# Designing a minibinder against a sulfur carrier protein

The target is the molybdopterin synthase sulfur carrier subunit from Halobacteria.

Target sequence: MYVRCHFFGPLREVVGEKTIEREADPGVTVDSLLTTIADDHPGLEELLFENEELRESMTITRNGKHVIYQDGPDTELEADDDIRVTPSIQGG

Starting binder: HIVKYFVKVKNEGGGLSENEQFKILAKIMLLLYDEFMKAKIPNFLILFGEDENGKEVLLVTVPKKSAKKALTIIEDVLRKNGFNAEPEKVPNQ

Predicted complex (target, then binder):
Amino acid sequence: MYVRCHFFGPLREVVGEKTIEREADPGVTVDSLLTTIADDHPGLEELLFENEELRESMTITRNGKHVIYQDGPDTELEADDDIRVTPSIQGG
Amino acid sequence: HIVKYFVKVKNEGGGLSENEQFKILAKIMLLLYDEFMKAKIPNFLILFGEDENGKEVLLVTVPKKSAKKALTIIEDVLRKNGFNAEPEKVPNQ
Repeated sequence: MYVRCHFFGPLREVVGEKTIEREADPGVTVDSLLTTIADDHPGLEELLFENEELRESMTITRNGKHVIYQDGPDTELEADDDIRVTPSIQGG
Repeated sequence: HIVKYFVKVKNEGGGLSENEQFKILAKIMLLLYDEFMKAKIPNFLILFGEDENGKEVLLVTVPKKSAKKALTIIEDVLRKNGFNAEPEKVPNQ
């Protein structure tokens, strides 16, 4: 199956393109997909992960819905899913 | 009830690369964070996104009650630092 991963900000610069389409096995998670992509793009791992966990400063949506409202990084993906990964800051 | 703003780099002459525009947006993000914290804007979020044409922008979300104050801060940051950029309210979905 194929999924699309859209990167923003400094992630886009490291990846060298806006969107990566990736063939993946059924049962792939957000975490495992991003780990696999990071293995192919030098510098991406340090931006996405801290201590082998996805950084909380990364806002990740699956088909427009934050993965925190699903299973977080362990959210399982489906064919033709659109994953968006963007650095964010918040306060208040 | 939130209000959303894009912050867009103006590139009318086409003289800025994608990377240069990204670097401008990154500076704006950090300055807005600092000013929103000083002004005690509640529950704000600033992230990189795209507008309707696929152009990379900042997306700023704030509570509706803080929207006027937040917009004033955005405009002041852009003007005081000489950024060739503008805010744009995102239409309701």

All structures and binding effects here are computed rather than measured.

## The binder's second strand and first helix

If G49Y is introduced into the binder, binding is predicted to stay about the same. Glycine and tyrosine both only graze target F8, so the ring adds little surface to the interface. Binder E50 loses its salt bridge with target R84 at no evident cost. The starting design remains the template, meaning the best design so far.

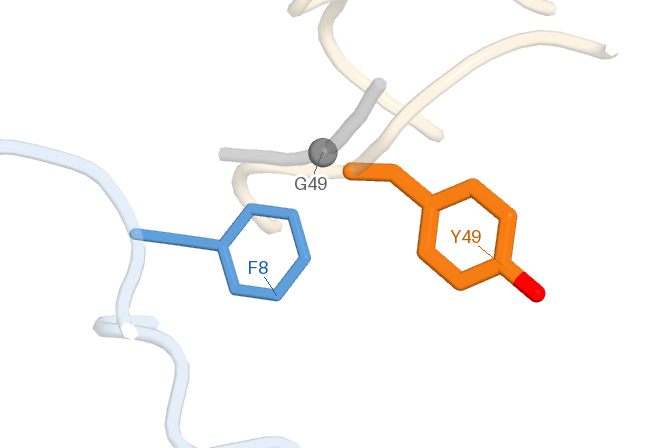
G49Y beside target F8, with the old side chain gray, the new one orange and target residues blue. Only one of the repeated predictions is pictured each time, with dashes for its possible hydrogen bonds; only those that persist from model to model count as bonds in the text.

Modelling suggests that F22Y enhances recognition of the target. Either ring reaches from the first helix to rest against target G9 and P10. Tyrosine adds a polar hydroxyl, but the unchanged contacts do not explain the gain. This mutant becomes the template.

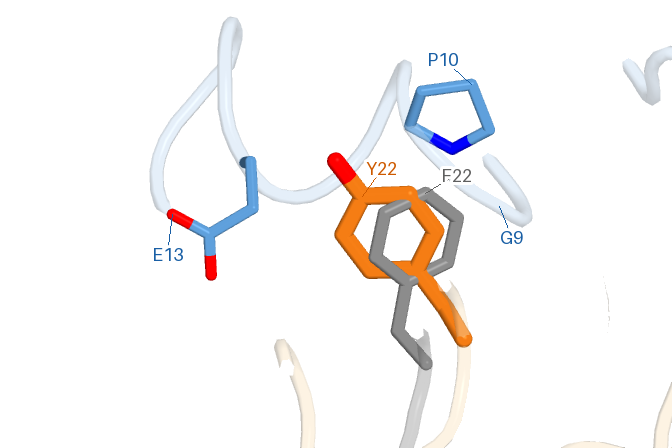
F22Y with target G9, P10 and E13.

If the binder undergoes I46L, the complex is expected to form just as readily. Leucine keeps the backbone hydrogen bond to target I89 but gives up isoleucine's packing against it, while binder F44 gains contact with target G92 and binder F48 loses its backbone bond to target P87. These shifts may offset each other. The template keeps I46.

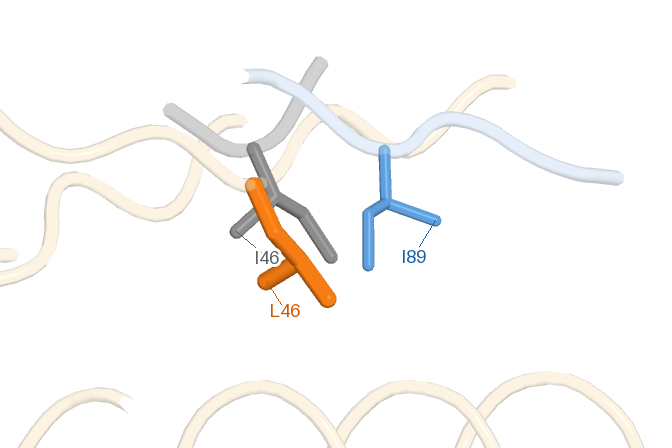
I46L beside target I89.

The I41W+F48I mutant's predicted affinity is far lower than the template's. Binder loop position 41 stays at the fringe of the target's tail. At 48, isoleucine retains the hydrogen bonds to target T86 and P87 but loses the ring's packing against G9 and P87. That loss is a plausible cause, though the edits are not separated.

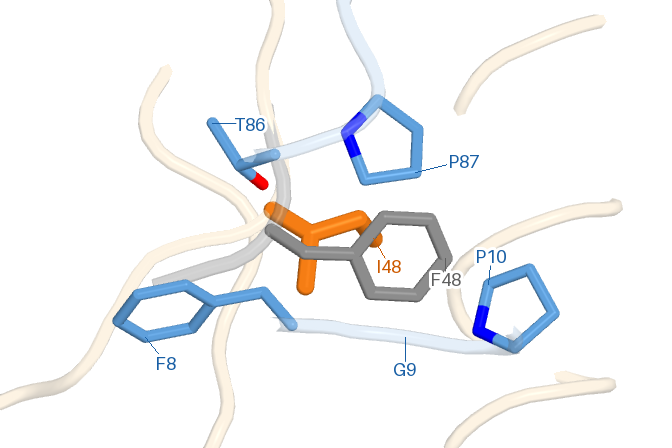
F48I with target F8, G9, P10, T86 and P87.

Relative to the template, Y22R+F48M makes the modelled interaction weaker. Arginine leaves target P10 and brings its positive charge close to target R12, while methionine lies against target G9 and P10 instead of G9 and P87. Binder E18 also loses its salt bridge to target K18. Both repulsion and the missing rings may contribute.

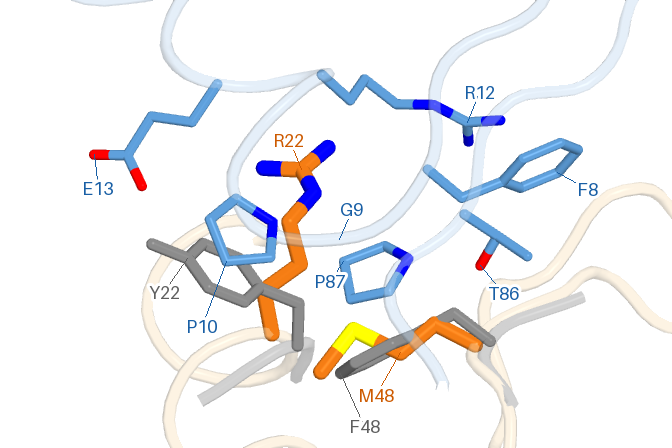
Y22R+F48M with target G9, P10, R12 and P87.

If F48T+E56L is introduced, binding is predicted to weaken sharply. In the template, F48 covers target G9 and P87, while E56, on the third strand, bonds to the G9 backbone and pairs with target R12. The mutant cannot be placed reliably, so blaming the lost ring or the lost charge is only inference.

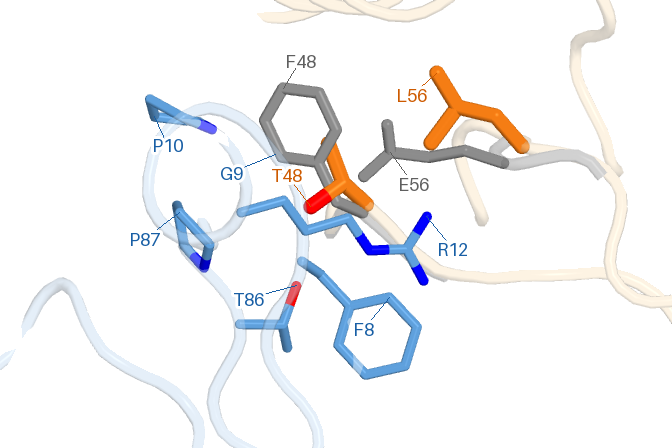
F48T+E56L laid onto the template's pose, near target G9, R12 and P87.

## Along the target's C-terminal strand and nearby arginines

Our model suggests that I41M+F44V greatly hinders recognition. Binder I41 hardly meets the target, whereas F44 lies across target Q90 and G91 and bonds to the G91 backbone. Valine may be too short to cover that stretch, but there is no dependable structure to check, and the loop edit could contribute.

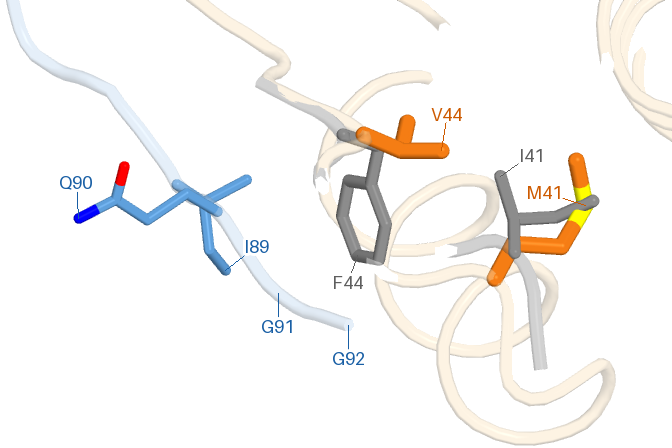
I41M+F44V laid onto the template's pose, along target I89 to G92.

With L30F+E50R, the complex is expected to form much less readily. Binder L30 only brushes target I89, while E50 touches target F8 and forms a salt bridge with R12. Reversing that charge could repel R12, and a bulkier residue 30 could crowd the helix. The mutant's actual arrangement is uncertain.

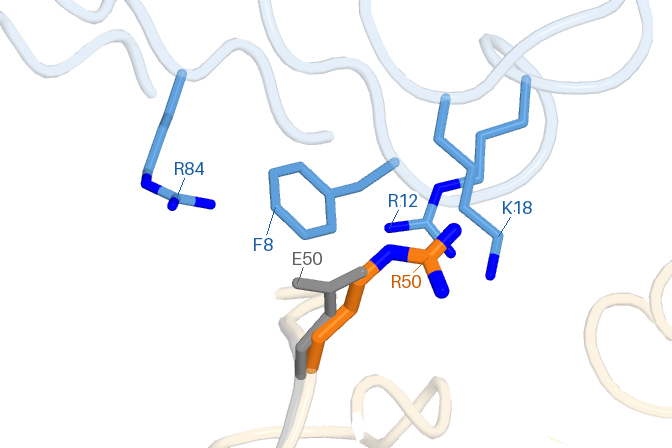
E50R laid onto the template's pose, near target F8, R12, K18 and R84.

The L45I mutant's computed affinity is about the same as the template's. Leucine skims target S88, I89 and Q90, and isoleucine skims I89 and Q90. With so little contact, the branching of the side chain probably matters little. L45 stays.

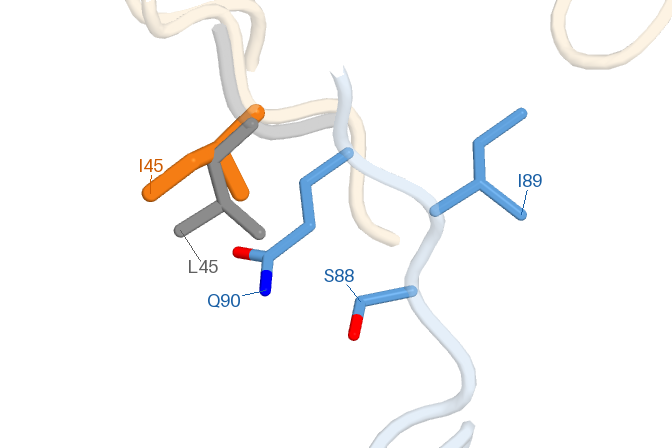
L45I with target S88, I89 and Q90.

Relative to the template, L30V makes the predicted interaction neither stronger nor weaker. The shorter valine loses leucine's faint contact with target I89, which seems dispensable. The edit is not carried forward.

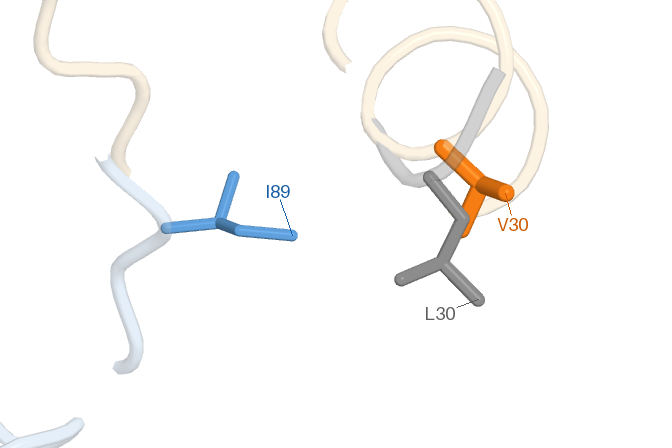
L30V near target I89.

If L47N is introduced, binding is expected to weaken. Asparagine still sits against target T86 and S88, as leucine does, but neighboring binder F48 loses its hydrogen bond to T86. A polar amide costs more to withdraw from water than leucine, and it may seat the strand less well.

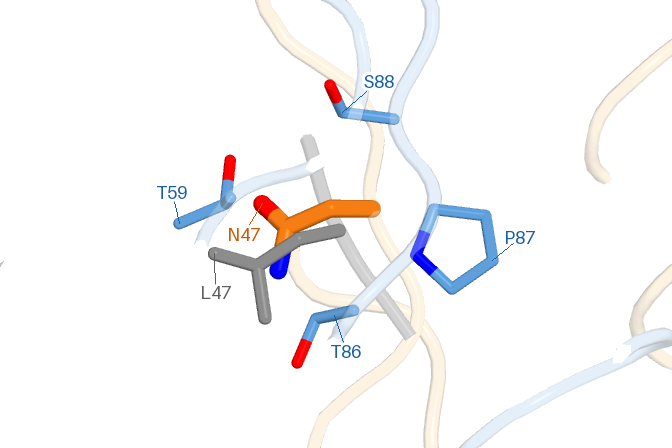
L47N with target T59, T86, P87 and S88.

Modelling suggests that F44E+E50Q severely hinders recognition. One edit replaces the ring over target Q90 and G91 with an acid, and the other neutralizes a partner of target R12. No trustworthy bound structure emerges, and either change could be responsible.

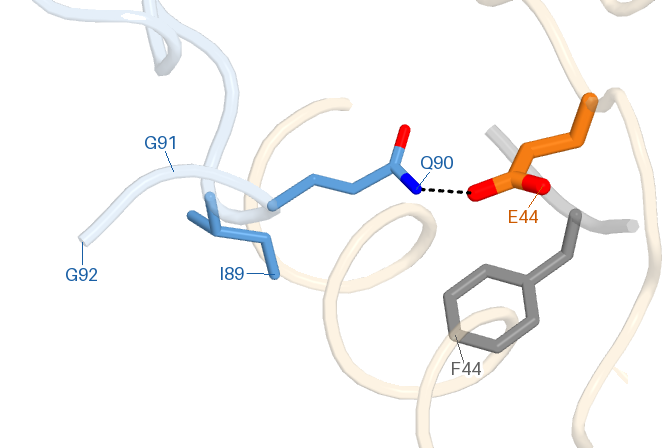
F44E laid onto the template's pose, along target I89 to G92.

If the binder undergoes L47P+E50D, the complex is predicted to form far less readily. Template L47 rests on target T86 and S88, and E50 pairs with target R12, but the mutant's contacts cannot be assigned. Proline lacks a backbone NH and tends to distort strands, making it a likelier cause than the shortened acid.

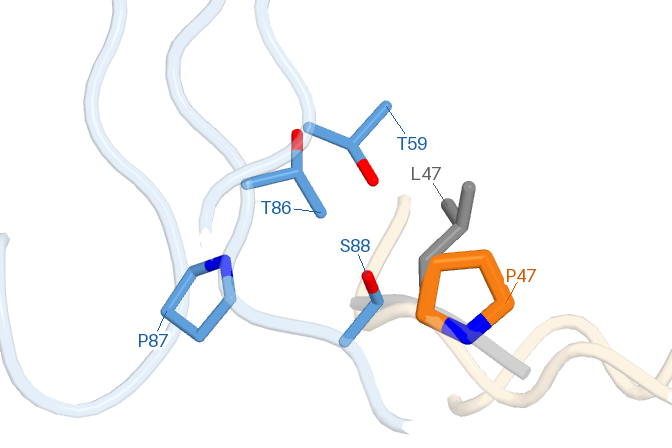
L47P laid onto the template's pose, near target T59, T86 and S88.

## The target's F8 to E13 patch and the ends of the paired strand

The F48M+E50D mutant's predicted affinity is lower than the template's. Aspartate preserves glutamate's contacts with target F8 and R12. Methionine keeps the backbone hydrogen bonds but no longer covers target G9 and P87, suggesting that a flexible chain substitutes poorly for a flat ring.

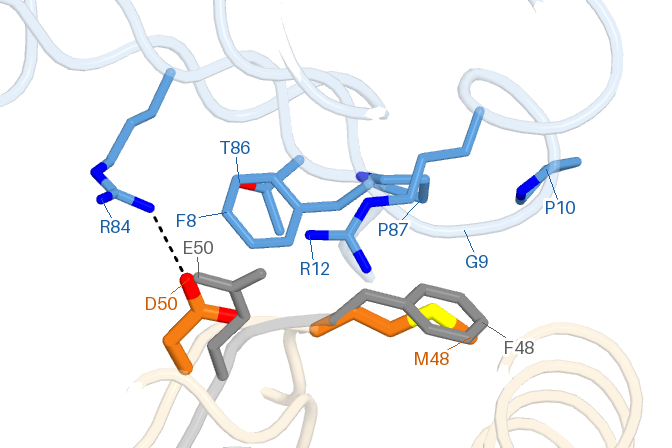
F48M+E50D with target F8, G9, R12 and P87.

Relative to the template, L45H+F48Y makes the computed interaction weaker. Histidine settles against target Q90, which leucine only skims. Tyrosine adds target P10 to the ring's contacts but loses the hydrogen bond to target T86. The extra packing evidently does not pay, though neither edit can be singled out.

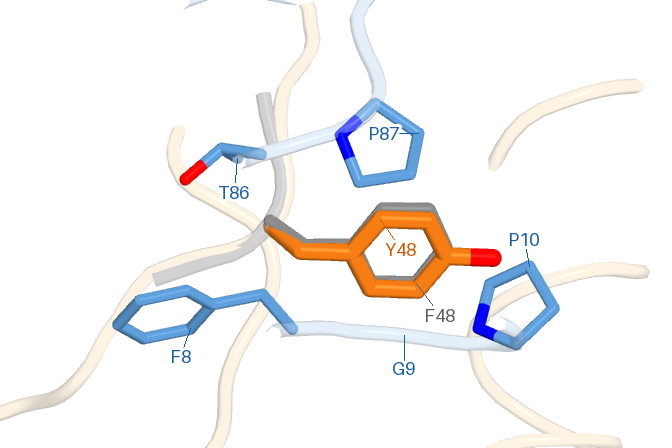
F48Y with target G9, P10, T86 and P87.

If N19S+G49T is introduced, binding is predicted to improve. On the helix, serine makes a hydrogen bond to target E13, which asparagine scarcely reaches. Threonine only grazes target F8 and R84, but it generally suits a strand better than glycine does. Either effect may help, and both edits enter the template.

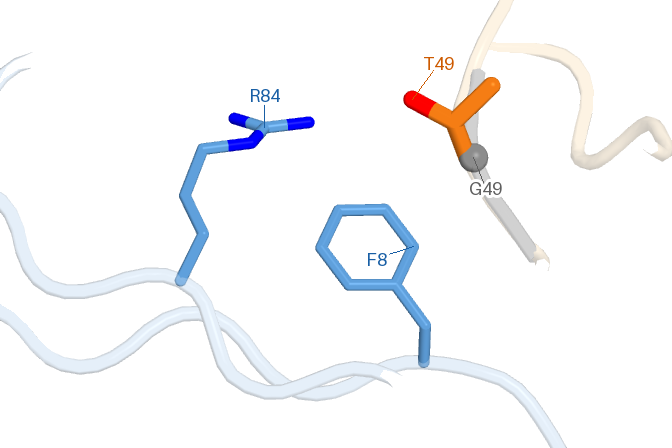
G49T with target F8 and R84.

Our model suggests that N43L leaves recognition essentially unaffected. Both residues bond to target G91 through the backbone, which probably explains the tolerance, although binder F48 loses its backbone bond to target P87. The template keeps N43.

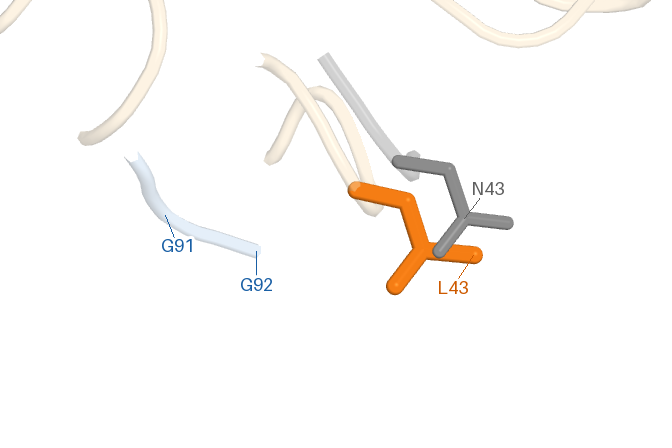
N43L with target G91 and G92.

If the binder undergoes E50D+E56A, the complex is expected to form more readily. Aspartate retains the contact with target F8 and the salt bridge with R12. Alanine gives up glutamate's hold on target G9 and R12, and binder E18 loses its bridge to target K18. Binder F48, however, now also presses against target F8 and P10, so the smaller side chains may let its ring settle closer. The pair is carried forward together.

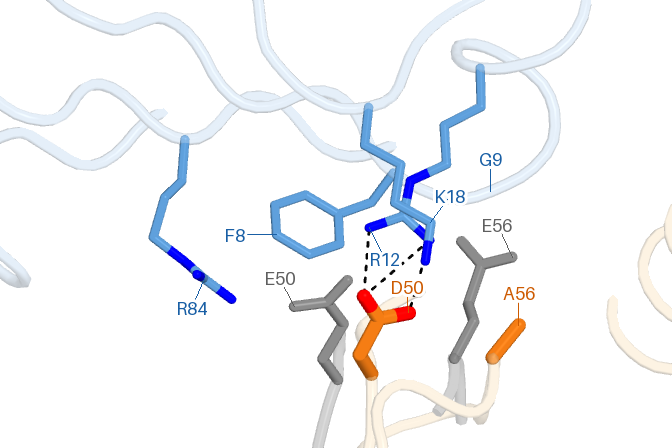
E50D+E56A with target F8, G9, R12, K18 and R84.

The Y22R mutant's predicted affinity is far lower than this template's. Tyrosine covers target G9, P10 and E13. Arginine keeps G9 and gains a salt bridge with E13, but leaves P10 and approaches the positive target R12. Binder F48 also loses its contact with target F8 and its bond to T86. Repulsion and poorer packing seem to outweigh the new ion pair.

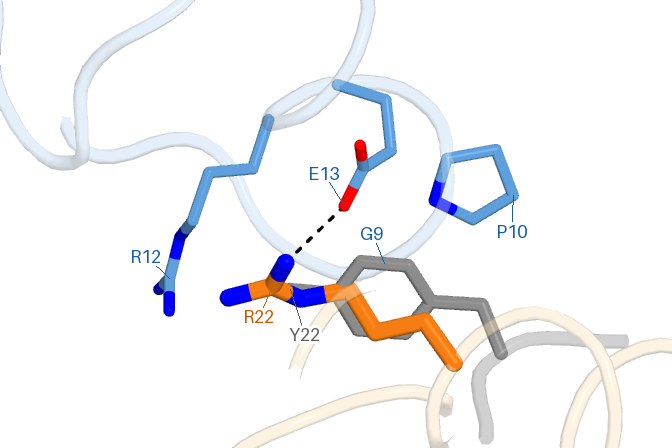
Y22R with target G9, P10, R12 and E13.

## The whole interface

The best design carries N19S+F22Y+G49T+E50D+E56A. It is predicted to bind far better than the start, with a confidently modelled interface.

Final binder: HIVKYFVKVKNEGGGLSESEQYKILAKIMLLLYDEFMKAKIPNFLILFTDDENGKAVLLVTVPKKSAKKALTIIEDVLRKNGFNAEPEKVPNQ

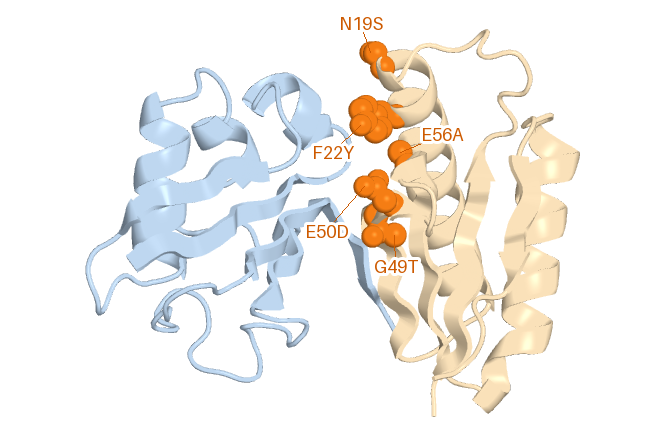
The final complex, with the target pale blue, the binder pale orange and side chains that differ from the start as orange spheres.

The predictions favor a binder strand that pairs with the target's C-terminal strand, joining the backbones of binder 43, 44, 46 and 48 to target G91, I89 and P87. Along it, they favor phenylalanine at 48 over target F8, G9, P10 and P87, and phenylalanine at 44 over target Q90 and G91, although the evidence for both comes from paired edits. Binder 47 suits a nonpolar leucine against target T59, T86 and S88. Binder M29 and Y33 rest on target I89 but are never varied.

At the target's F8 to E13 patch, the predictions favor tyrosine at binder 22 and an acid at 50 facing target R12. Aspartate there does well alongside a small alanine at 56, and serine at 19, bonding to target E13, does well alongside threonine at 49. Binder positions 30, 43, 45 and 46 tolerate the single edits tried.

The changes to avoid, by these predictions, are positive charge near target R12, asparagine or proline at binder 47, and replacement of the phenylalanines at binder 44 and 48.